# Nanobody variants against a stress-response A/B barrel protein

The target is the stress-response A/B barrel domain-containing protein: MSTKPIRRVTLFKIPTEEGQEQLLAKYRTLPQEALKDGAPYLLDIQAGKAFPDQRAQDFTLAVSTVFKNKEDMLFYDTECTGHAGIKKVAMAVHEGVMIVYFESIFD

The starting nanobody binder, numbered sequentially rather than by an antibody scheme, is: EVQLVESGGGLVQAGGSLRLFCAASGFTVSDGLMSWLRQAPGKRREWVALITARGKTDYADSVKDRFTISRDNAKNTVSLQMNSLKPEDTAIYFCARSEFGGFYFLDSAYDYWGQGTQVTVSS

Modelled complex:
């Protein structure tokens, strides 16, 4: 059986509009800045503000990332300089983060 | 069994220095990301400093240039040199290990924690 991609959902509680915009600005450039050995390695990246909804439980920003495998996800979290900038902004503006990663039943 | 044991805390006057130690057993301190975090009374636990498996270090802005994290692979310890201490540095300091890294400022990034050591800085 071939190795399936790893899909990841990251939700942020960011109470201010300014904080949401600051973090999204970093995500906007992530496709160009996320490099492994000089080459893009993220299979997909989507990011946006949550629509207002009581079921969102105060999460205000959602990000979807897709990795070829767990090794690339580890690189994203520990080595990727593009992601390091995101984490620094998130630390300054967030009030909570939730992360779930999985193999999709449709892959 | 993985264990982390902090030591070196105590009472110190403002402007003084302390060195905290974190002794690890059940894993090698160079195999993952190690951090110091702290919790002041009535506040959330906050990240202070980290050292990665490759030896890269980083610091919270509030402690940058005053605190230095280091690692002694022979003793399997991580230490935190704290200089120019201020009353706002008063907290319980925790050593923590993250196998996978991630959002190092979140408590959930860490899979093992020490019990903490108290640092009290008097004015």
């Amino acid at each position: 059986m071939s190795t399936k991609p790893i899909r990841r959902v990251t939700l942020f509680k960011i109470p201010t509009e300014e904080g949401q915009e600051q973090l999204l600005a970093k995500y906007r450039t992530l496709p160009q800045e996320a490099l492994k050995d000089g080459a893009p390695y993220l299979l997909d990246i989507q990011a946006g503000k949550a629509f207002p909804d009581q079921r969102a439980q105060d999460f205000t920003l959602a990000v979807s990332t897709v990795f070829k495998n767990k090794e690339d996800m580890l690189f994203y979290d520990t080595e990727c300089t593009g992601h390091a900038g995101i984490k620094k902004v998130a630390m300054a503006v967030h009030e909570g983060v939730m992360i779930v990663y999985f193999e999709s039943i449709f892959d | 069994e993985v264990q982390l044991v902090e030591s070196g805390g105590g009472l110190v006057q403002a402007g003084g220095s302390l060195r905290l130690f974190c002794a690890a057993s059940g894993f090698t301190v160079s195999d993952g990301l190690m951090s110091w975090l702290r919790q002041a009374p009535g506040k959330r636990r906050e990240w202070v400093a980290l050292i990665t498996a490759r030896g890269k270090t980083d610091y919270a802005d509030s402690v940058k240039d005053r605190f230095t994290i280091s690692r002694d692979n022979a003793k399997n310890t991580v230490s935190l040199q704290m200089n120019s201490l201020k009353p706002e540095d008063t907290a319980i300091y925790f050593c923590a290990r993250s196998e996978f890294g991630g959002f190092y400022f979140l408590d959930s990034a860490y899979d093992y924690w020490g019990q903490g050591t108290q640092v009290t800085v008097s004015s």

All structures and effects on binding here are computed predictions, plausible but never measured.

## CDR2 and the hydrophobic stretch of CDR3

The predicted binding call for Lys56 to Arg, in the binder's CDR2, is a gain. Lysine has no stable partner, whereas arginine brushes target Glu79 and Thr81, and binder Tyr59 gains a backbone hydrogen bond to target Lys88. Arginine's longer reach may suit the nearby acidic side chain. This variant becomes the parent sequence, the best so far, on which further mutations are made.

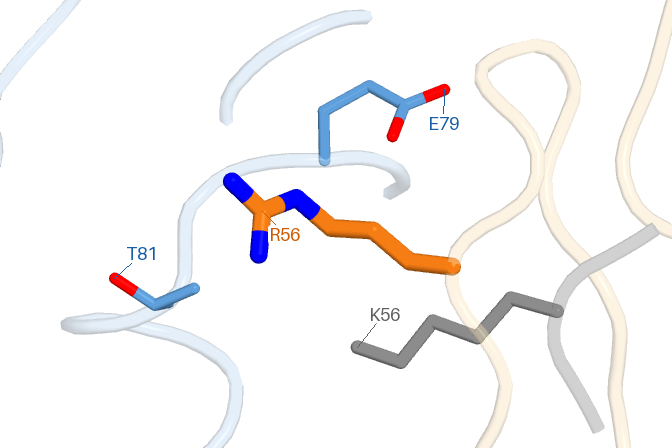
Lys56 to Arg near target Glu79 and Thr81, with the old side chain gray, the new one orange and target residues blue. These views use one predicted model apiece and draw its polar contacts as dashes; the text counts only contacts that most of the models share.

Introducing Arg54 to Ser in CDR2 and Leu106 to His in CDR3 sharply decreases predicted affinity. In the parent, Arg54 forms a salt bridge with target Asp37, rests against Phe75 and Glu79, and makes a backbone hydrogen bond to Glu79, while binder Leu106 meets target Val97. The variant cannot be placed reliably. Lost charge pairing or lost hydrophobic contact could be responsible.

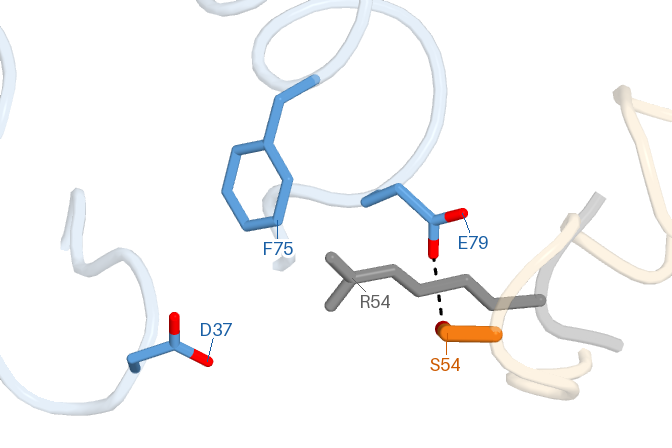
Arg54 to Ser beside target Asp37, Phe75 and Glu79.

Under the Leu106 to Phe variant, interaction with the target is expected to be strongly disfavored. Leucine's contact with target Val97 gives way to an uncertain binding geometry. Both side chains are hydrophobic, so the ring's size or shape is the likelier problem.

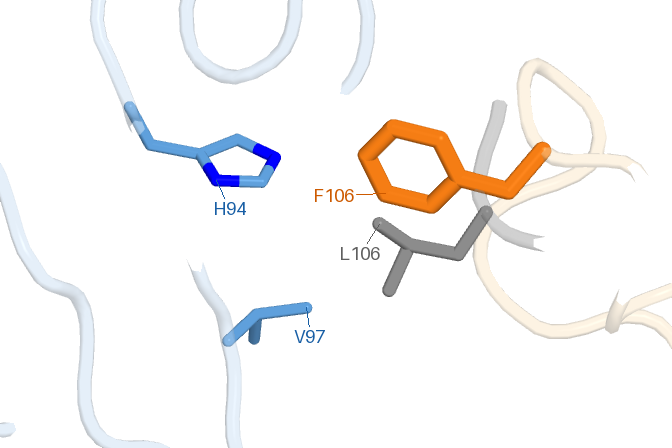
Leu106 to Phe beside target His94 and Val97.

Computationally, the binder carrying Thr52 to Leu in CDR2 binds far less favorably than the parent sequence. Threonine lies against target Glu79 and hydrogen-bonds to it, but with leucine no dependable complex emerges. A bulkier side chain with no hydroxyl is probably a poor neighbor for that carboxylate.

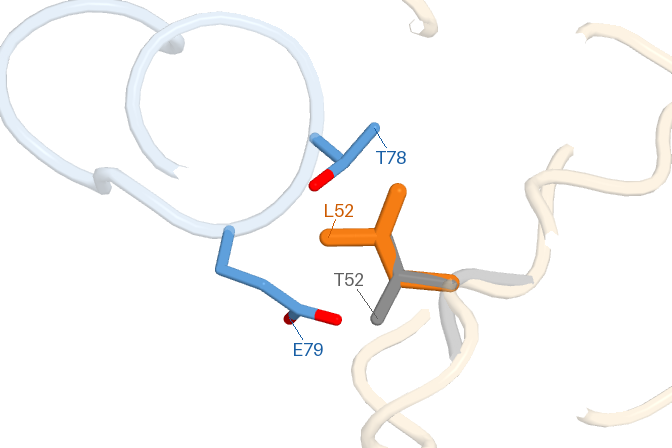
Thr52 to Leu, laid onto the parent's pose, with target Thr78 and Glu79.

For Phe105 to Ile in CDR3, the predicted call is a large loss of binding. The ring nestles against target Lys87, Ala90, Met91 and His94, whereas the isoleucine variant has no convincing placement. A shorter, branched side chain presumably cannot cover the same surface.

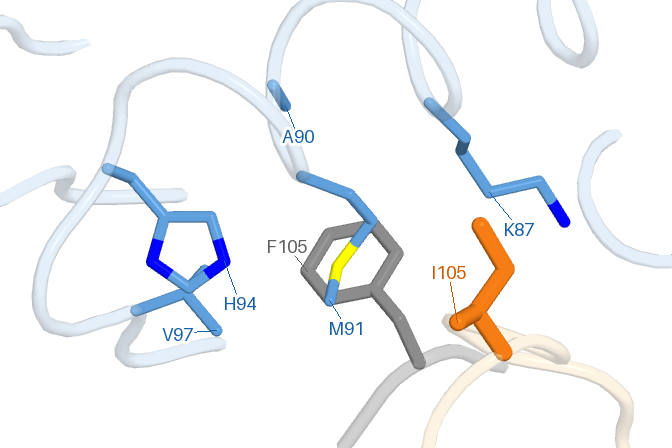
Phe105 to Ile among target Lys87, Ala90, Met91, His94 and Val97.

## The start of CDR3

Introducing Glu99 to Thr leaves the binder's predicted affinity about the same. Either residue only grazes target Leu74, which suggests that the charge here matters little. The parent keeps Glu99.

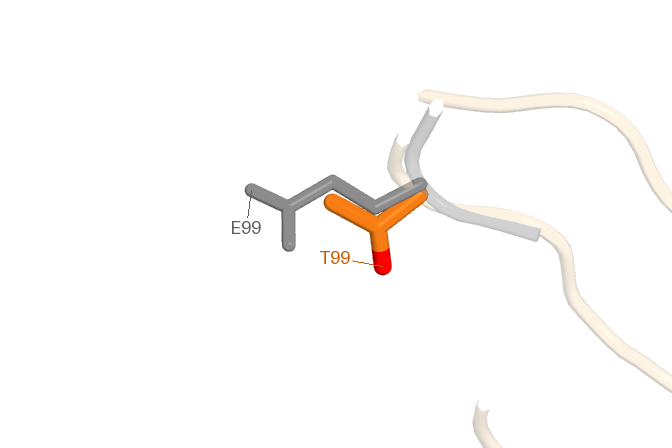
Glu99 to Thr, with no target residue close enough to draw.

With Phe100 changed to Thr, interaction is predicted to be favored. Both residues merely skim target Leu74, Asp77 and Thr78. Elsewhere, binder Asp61 gains a salt bridge with target Lys88, and binder Leu33 loses its contact with target Thr78. Removing a bulky, little-used ring may let the binder settle differently. Thr100 joins Arg56 in the parent sequence.

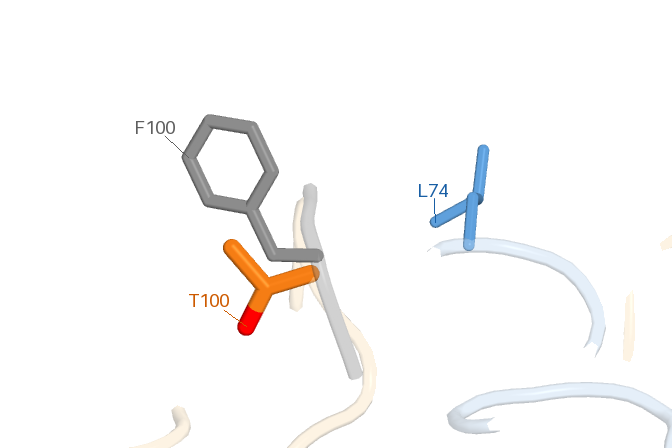
Phe100 to Thr near target Leu74.

The binder carrying Thr100 to Tyr is computed to bind less favorably than this parent. Tyrosine keeps threonine's faint contacts with target Leu74 and Asp77 but not Thr78, and binder Asp61 loses its salt bridge to target Lys88. With both aromatic residues trailing threonine, a small side chain seems preferable.

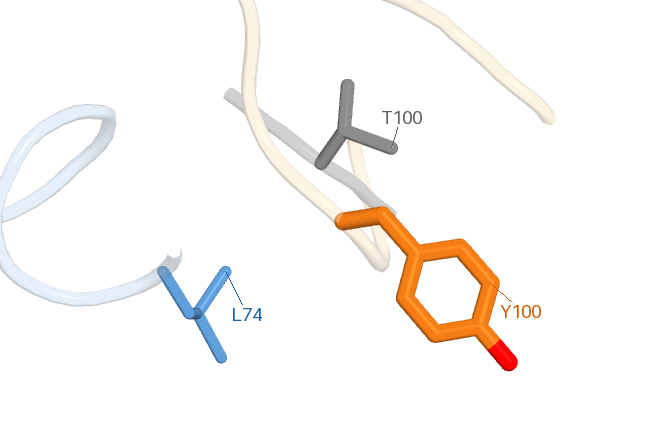
Thr100 to Tyr near target Leu74.

## The middle of CDR3, alongside CDR2

The predicted binding call for Tyr59 to Trp in CDR2, together with Tyr104 to His in CDR3, is a gain. Position 59 loses its backbone hydrogen bond to target Lys88 and has no lasting contact. Position 104 trades packing against target Lys87 for light contact with Lys87 and Met91. The benefit may be indirect: binder Leu33 returns to target Thr78, and binder Gly102 gains a backbone hydrogen bond to target Asp77. Both mutations enter the parent sequence, though this variant cannot divide the credit.

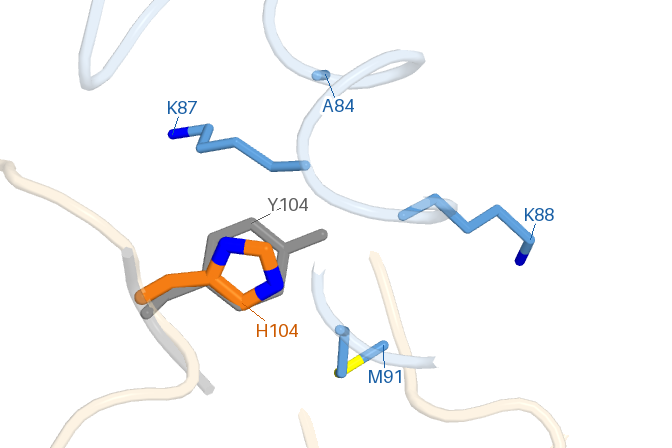
Tyr104 to His among target Ala84, Lys87, Lys88 and Met91.

Introducing Gly101 to Leu and Gly102 to Ser greatly decreases modelled affinity. Gly101 lightly touches target Leu74, Asp77 and Thr78, while leucine presses against Met73 and Leu74. Serine, however, loses Gly102's backbone hydrogen bonds to target Asp77 and Lys87, only brushing Asp77 and Ile99. Glycine permits backbone shapes that other residues resist, so either mutation might distort the loop.

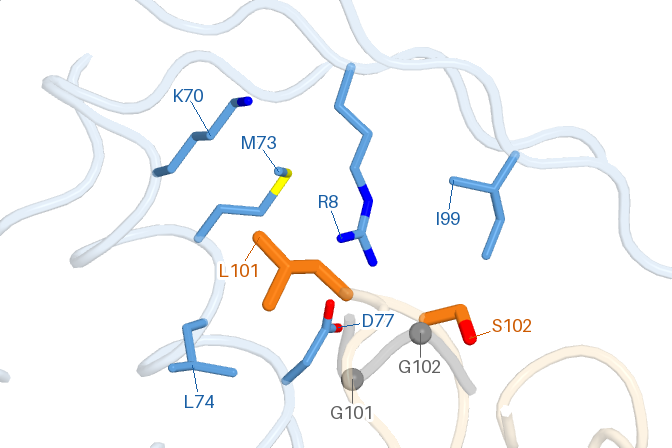
Gly101 to Leu and Gly102 to Ser, with the parent laid onto the new pose, near target Met73, Leu74, Asp77 and Ile99.

Under the Gly101 to Asn variant, interaction is expected to be disfavored. Asparagine replaces glycine's glancing contacts with firmer packing against target Leu74, so the contacts do not explain the loss. The loop may need glycine's flexibility here.

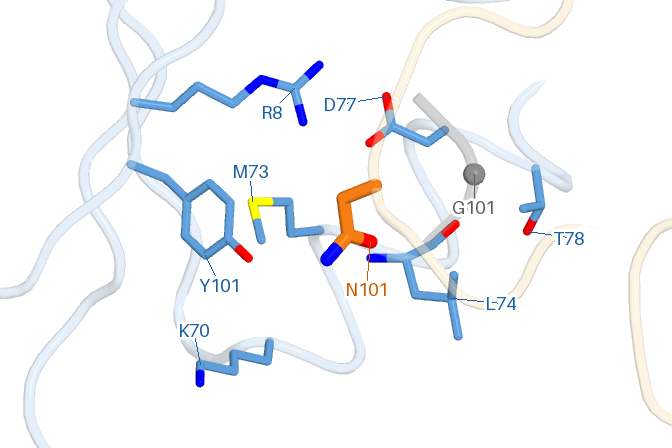
Gly101 to Asn near target Met73, Leu74, Asp77 and Thr78.

Computationally, the binder carrying His104 to Tyr binds less favorably than the parent. Tyrosine again lies against target Lys87, and binder Trp59 gains a backbone hydrogen bond to target Lys88, but binder Gly102 loses its bond to target Asp77. This reversal isolates position 104: with Trp59 present, histidine is preferred despite its lighter contacts, perhaps because the smaller ring is easier to accommodate.

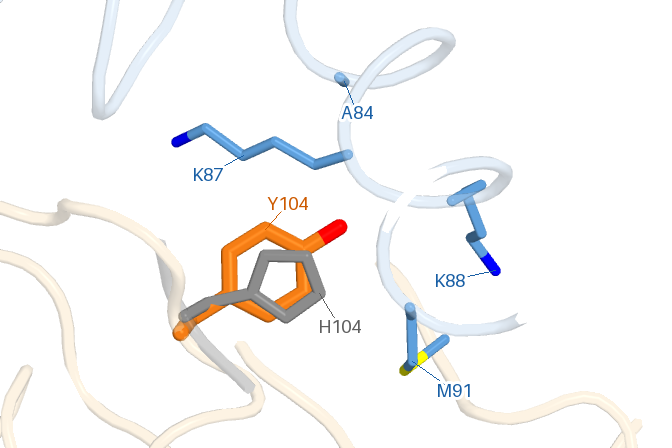
His104 to Tyr among target Ala84, Lys87, Lys88 and Met91.

The computed binding call for Phe105 to Leu is a large loss. Leucine keeps target Met91 but gives up Lys87, Ala90 and His94. Binder Leu106 gains contact with Met91 as framework Trp47 loses it, binder Gly102 loses its bond to target Asp77, and binder Arg54 approaches the like-charged target Lys36. As with isoleucine, hydrophobicity alone appears insufficient.

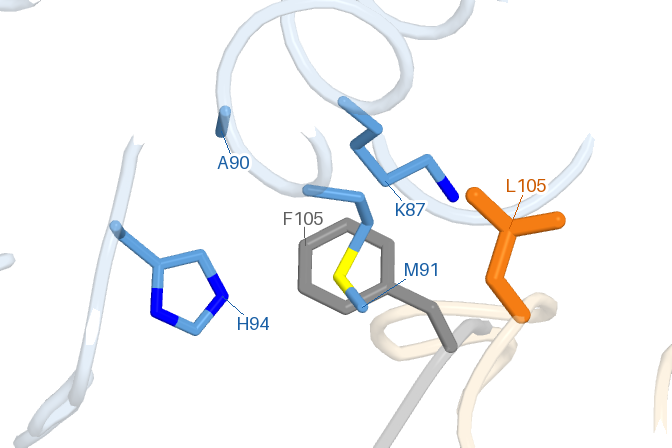
Phe105 to Leu among target Lys87, Ala90, Met91 and His94.

Introducing Thr100 to Tyr with His104 to Tyr steeply lowers predicted affinity. Position 100 still only grazes target Leu74 and Asp77, while binder Tyr104 rests on target Lys87 and binder Trp59 gains its backbone bond to target Lys88. These contacts do not account for the drop, but each mutation has already fared worse alone, and their costs may accumulate.

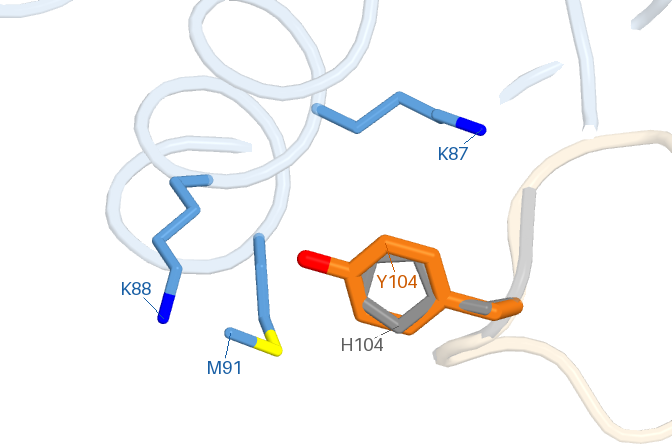
His104 to Tyr beside target Lys87, Lys88 and Met91.

With Gly102 changed to Tyr, interaction is predicted to be strongly disfavored. The backbone hydrogen bond to target Lys87 survives, and binder Gly101 adds another, but the bond to target Asp77 disappears. Making room for a ring probably shifts the loop's backbone.

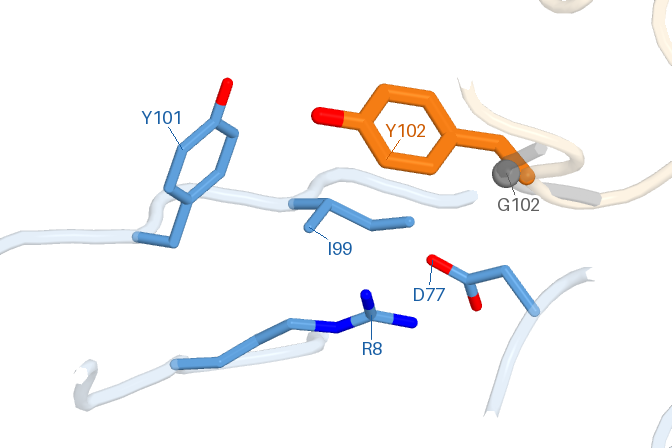
Gly102 to Tyr near target Arg8, Asp77, Ile99 and Tyr101.

The binder carrying Gly102 to Asn is modelled as binding less favorably than the parent. Both of glycine's backbone bonds give way to slight contacts with target Arg8, Asp77, Lys87 and Ile99. Binder Gly101 picks up a backbone bond to Lys87, while binder Leu33 leaves target Thr78. Even a modest polar side chain seems to disturb this fit.

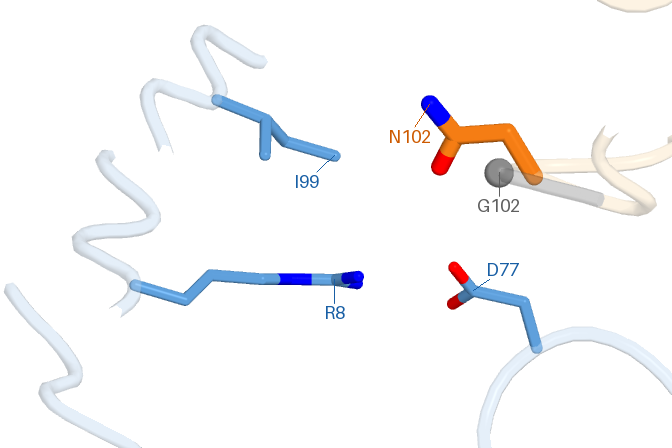
Gly102 to Asn near target Arg8, Asp77 and Ile99.

For Phe103 to Trp, the predicted binding call is a loss. Phenylalanine sits against target Thr10, Phe12, Val97 and Ile99 on the strands, and His83 and Lys87 on a helix. Tryptophan adds Ala90 but loses Thr10 and His83, and binder Gly102 no longer bonds to target Asp77. The larger ring may fit this largely hydrophobic site only by displacing its neighbor.

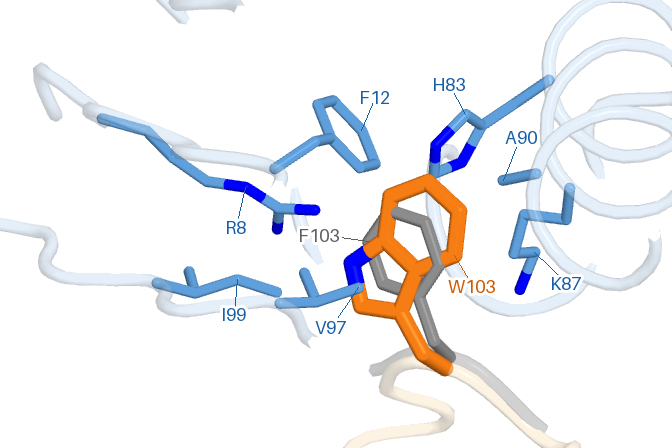
Phe103 to Trp among target Phe12, His83, Lys87, Ala90, Val97 and Ile99.

Introducing Arg54 to Tyr with Gly102 to Tyr greatly reduces expected affinity. Tyr54 still lies against target Glu79 but loses arginine's backbone bond to it, the Asp37 salt bridge and the Phe75 contact. Binder Tyr102 exchanges glycine's backbone bonds for packing against target Asp77 and Ile99. Binder Gly101 gains a backbone bond to target Lys87, but binder Ala53 loses one to target Glu79, and binder Leu33 leaves target Thr78. Tyr102 alone is already very costly, so Tyr54's share is unknown.

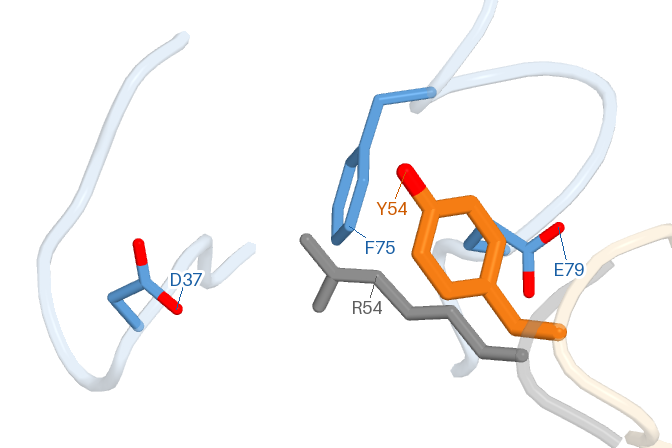
Arg54 to Tyr beside target Asp37, Phe75 and Glu79.

Under the Phe105 to Gln variant, interaction is expected to be heavily disfavored. Like leucine, glutamine retains only target Met91. Again binder Leu106 replaces Trp47 against that methionine, and binder Gly102 loses its bond to target Asp77. Polar and aliphatic replacements fare similarly, suggesting that the broad, flat ring is what matters.

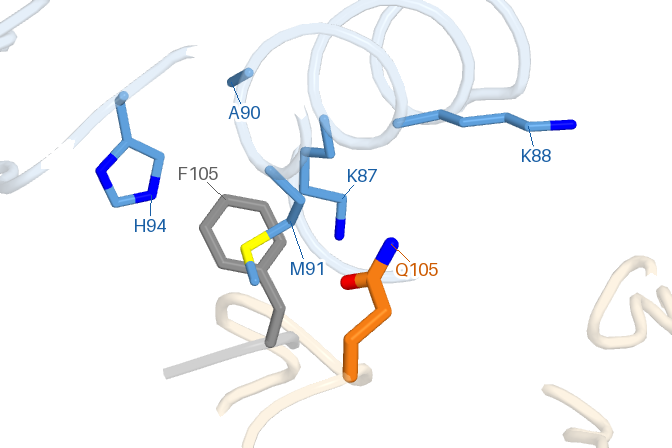
Phe105 to Gln among target Lys87, Lys88, Ala90, Met91 and His94.

## The interface as a whole

The best design carries Lys56 to Arg, Tyr59 to Trp, Phe100 to Thr and Tyr104 to His. It is predicted to bind far better than the starting sequence, with a confidently modelled interface.

Its sequence is: EVQLVESGGGLVQAGGSLRLFCAASGFTVSDGLMSWLRQAPGKRREWVALITARGRTDWADSVKDRFTISRDNAKNTVSLQMNSLKPEDTAIYFCARSETGGFHFLDSAYDYWGQGTQVTVSS

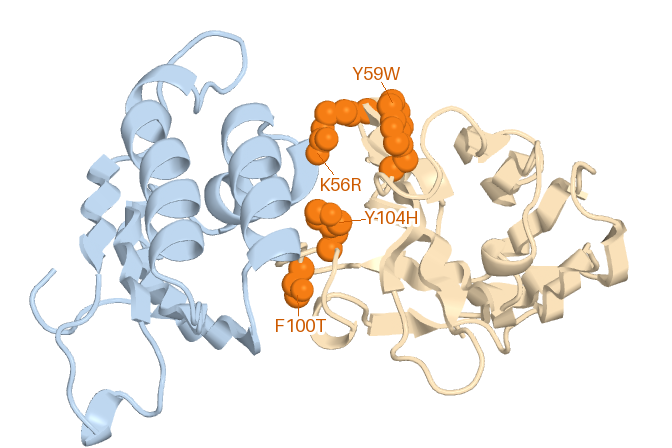
The final complex, with the target pale blue, the binder pale orange and side chains that differ from the start as orange spheres.

The predictions favor a hydrophobic CDR3 core with specific shapes: Phe103 between the target's strands and helix, Phe105 against target Lys87, Ala90, Met91 and His94, and Leu106 on target Val97. Beside it they favor glycine at binder positions 101 and 102, the latter making backbone bonds to target Asp77 and Lys87, with a small threonine at 100 and histidine at 104.

In CDR2 they favor polar and positive partners for the target's acidic residues: Thr52 hydrogen-bonding to target Glu79 and Arg54 pairing with target Asp37, while Arg56 bonds to the backbone of target Thr78 in the final model. Binder Leu33, Trp47 and Asp61 add support at target Thr78, Met91 and Lys88, respectively. The separate contributions of Arg54 and Trp59 remain uncertain.

The predictions argue against aromatic bulk at binder positions 100 and 106, enlarging the ring at 103 or 104, removing the ring at 105, putting leucine at 52, and adding a side chain at 101 or 102, even where it makes new contacts.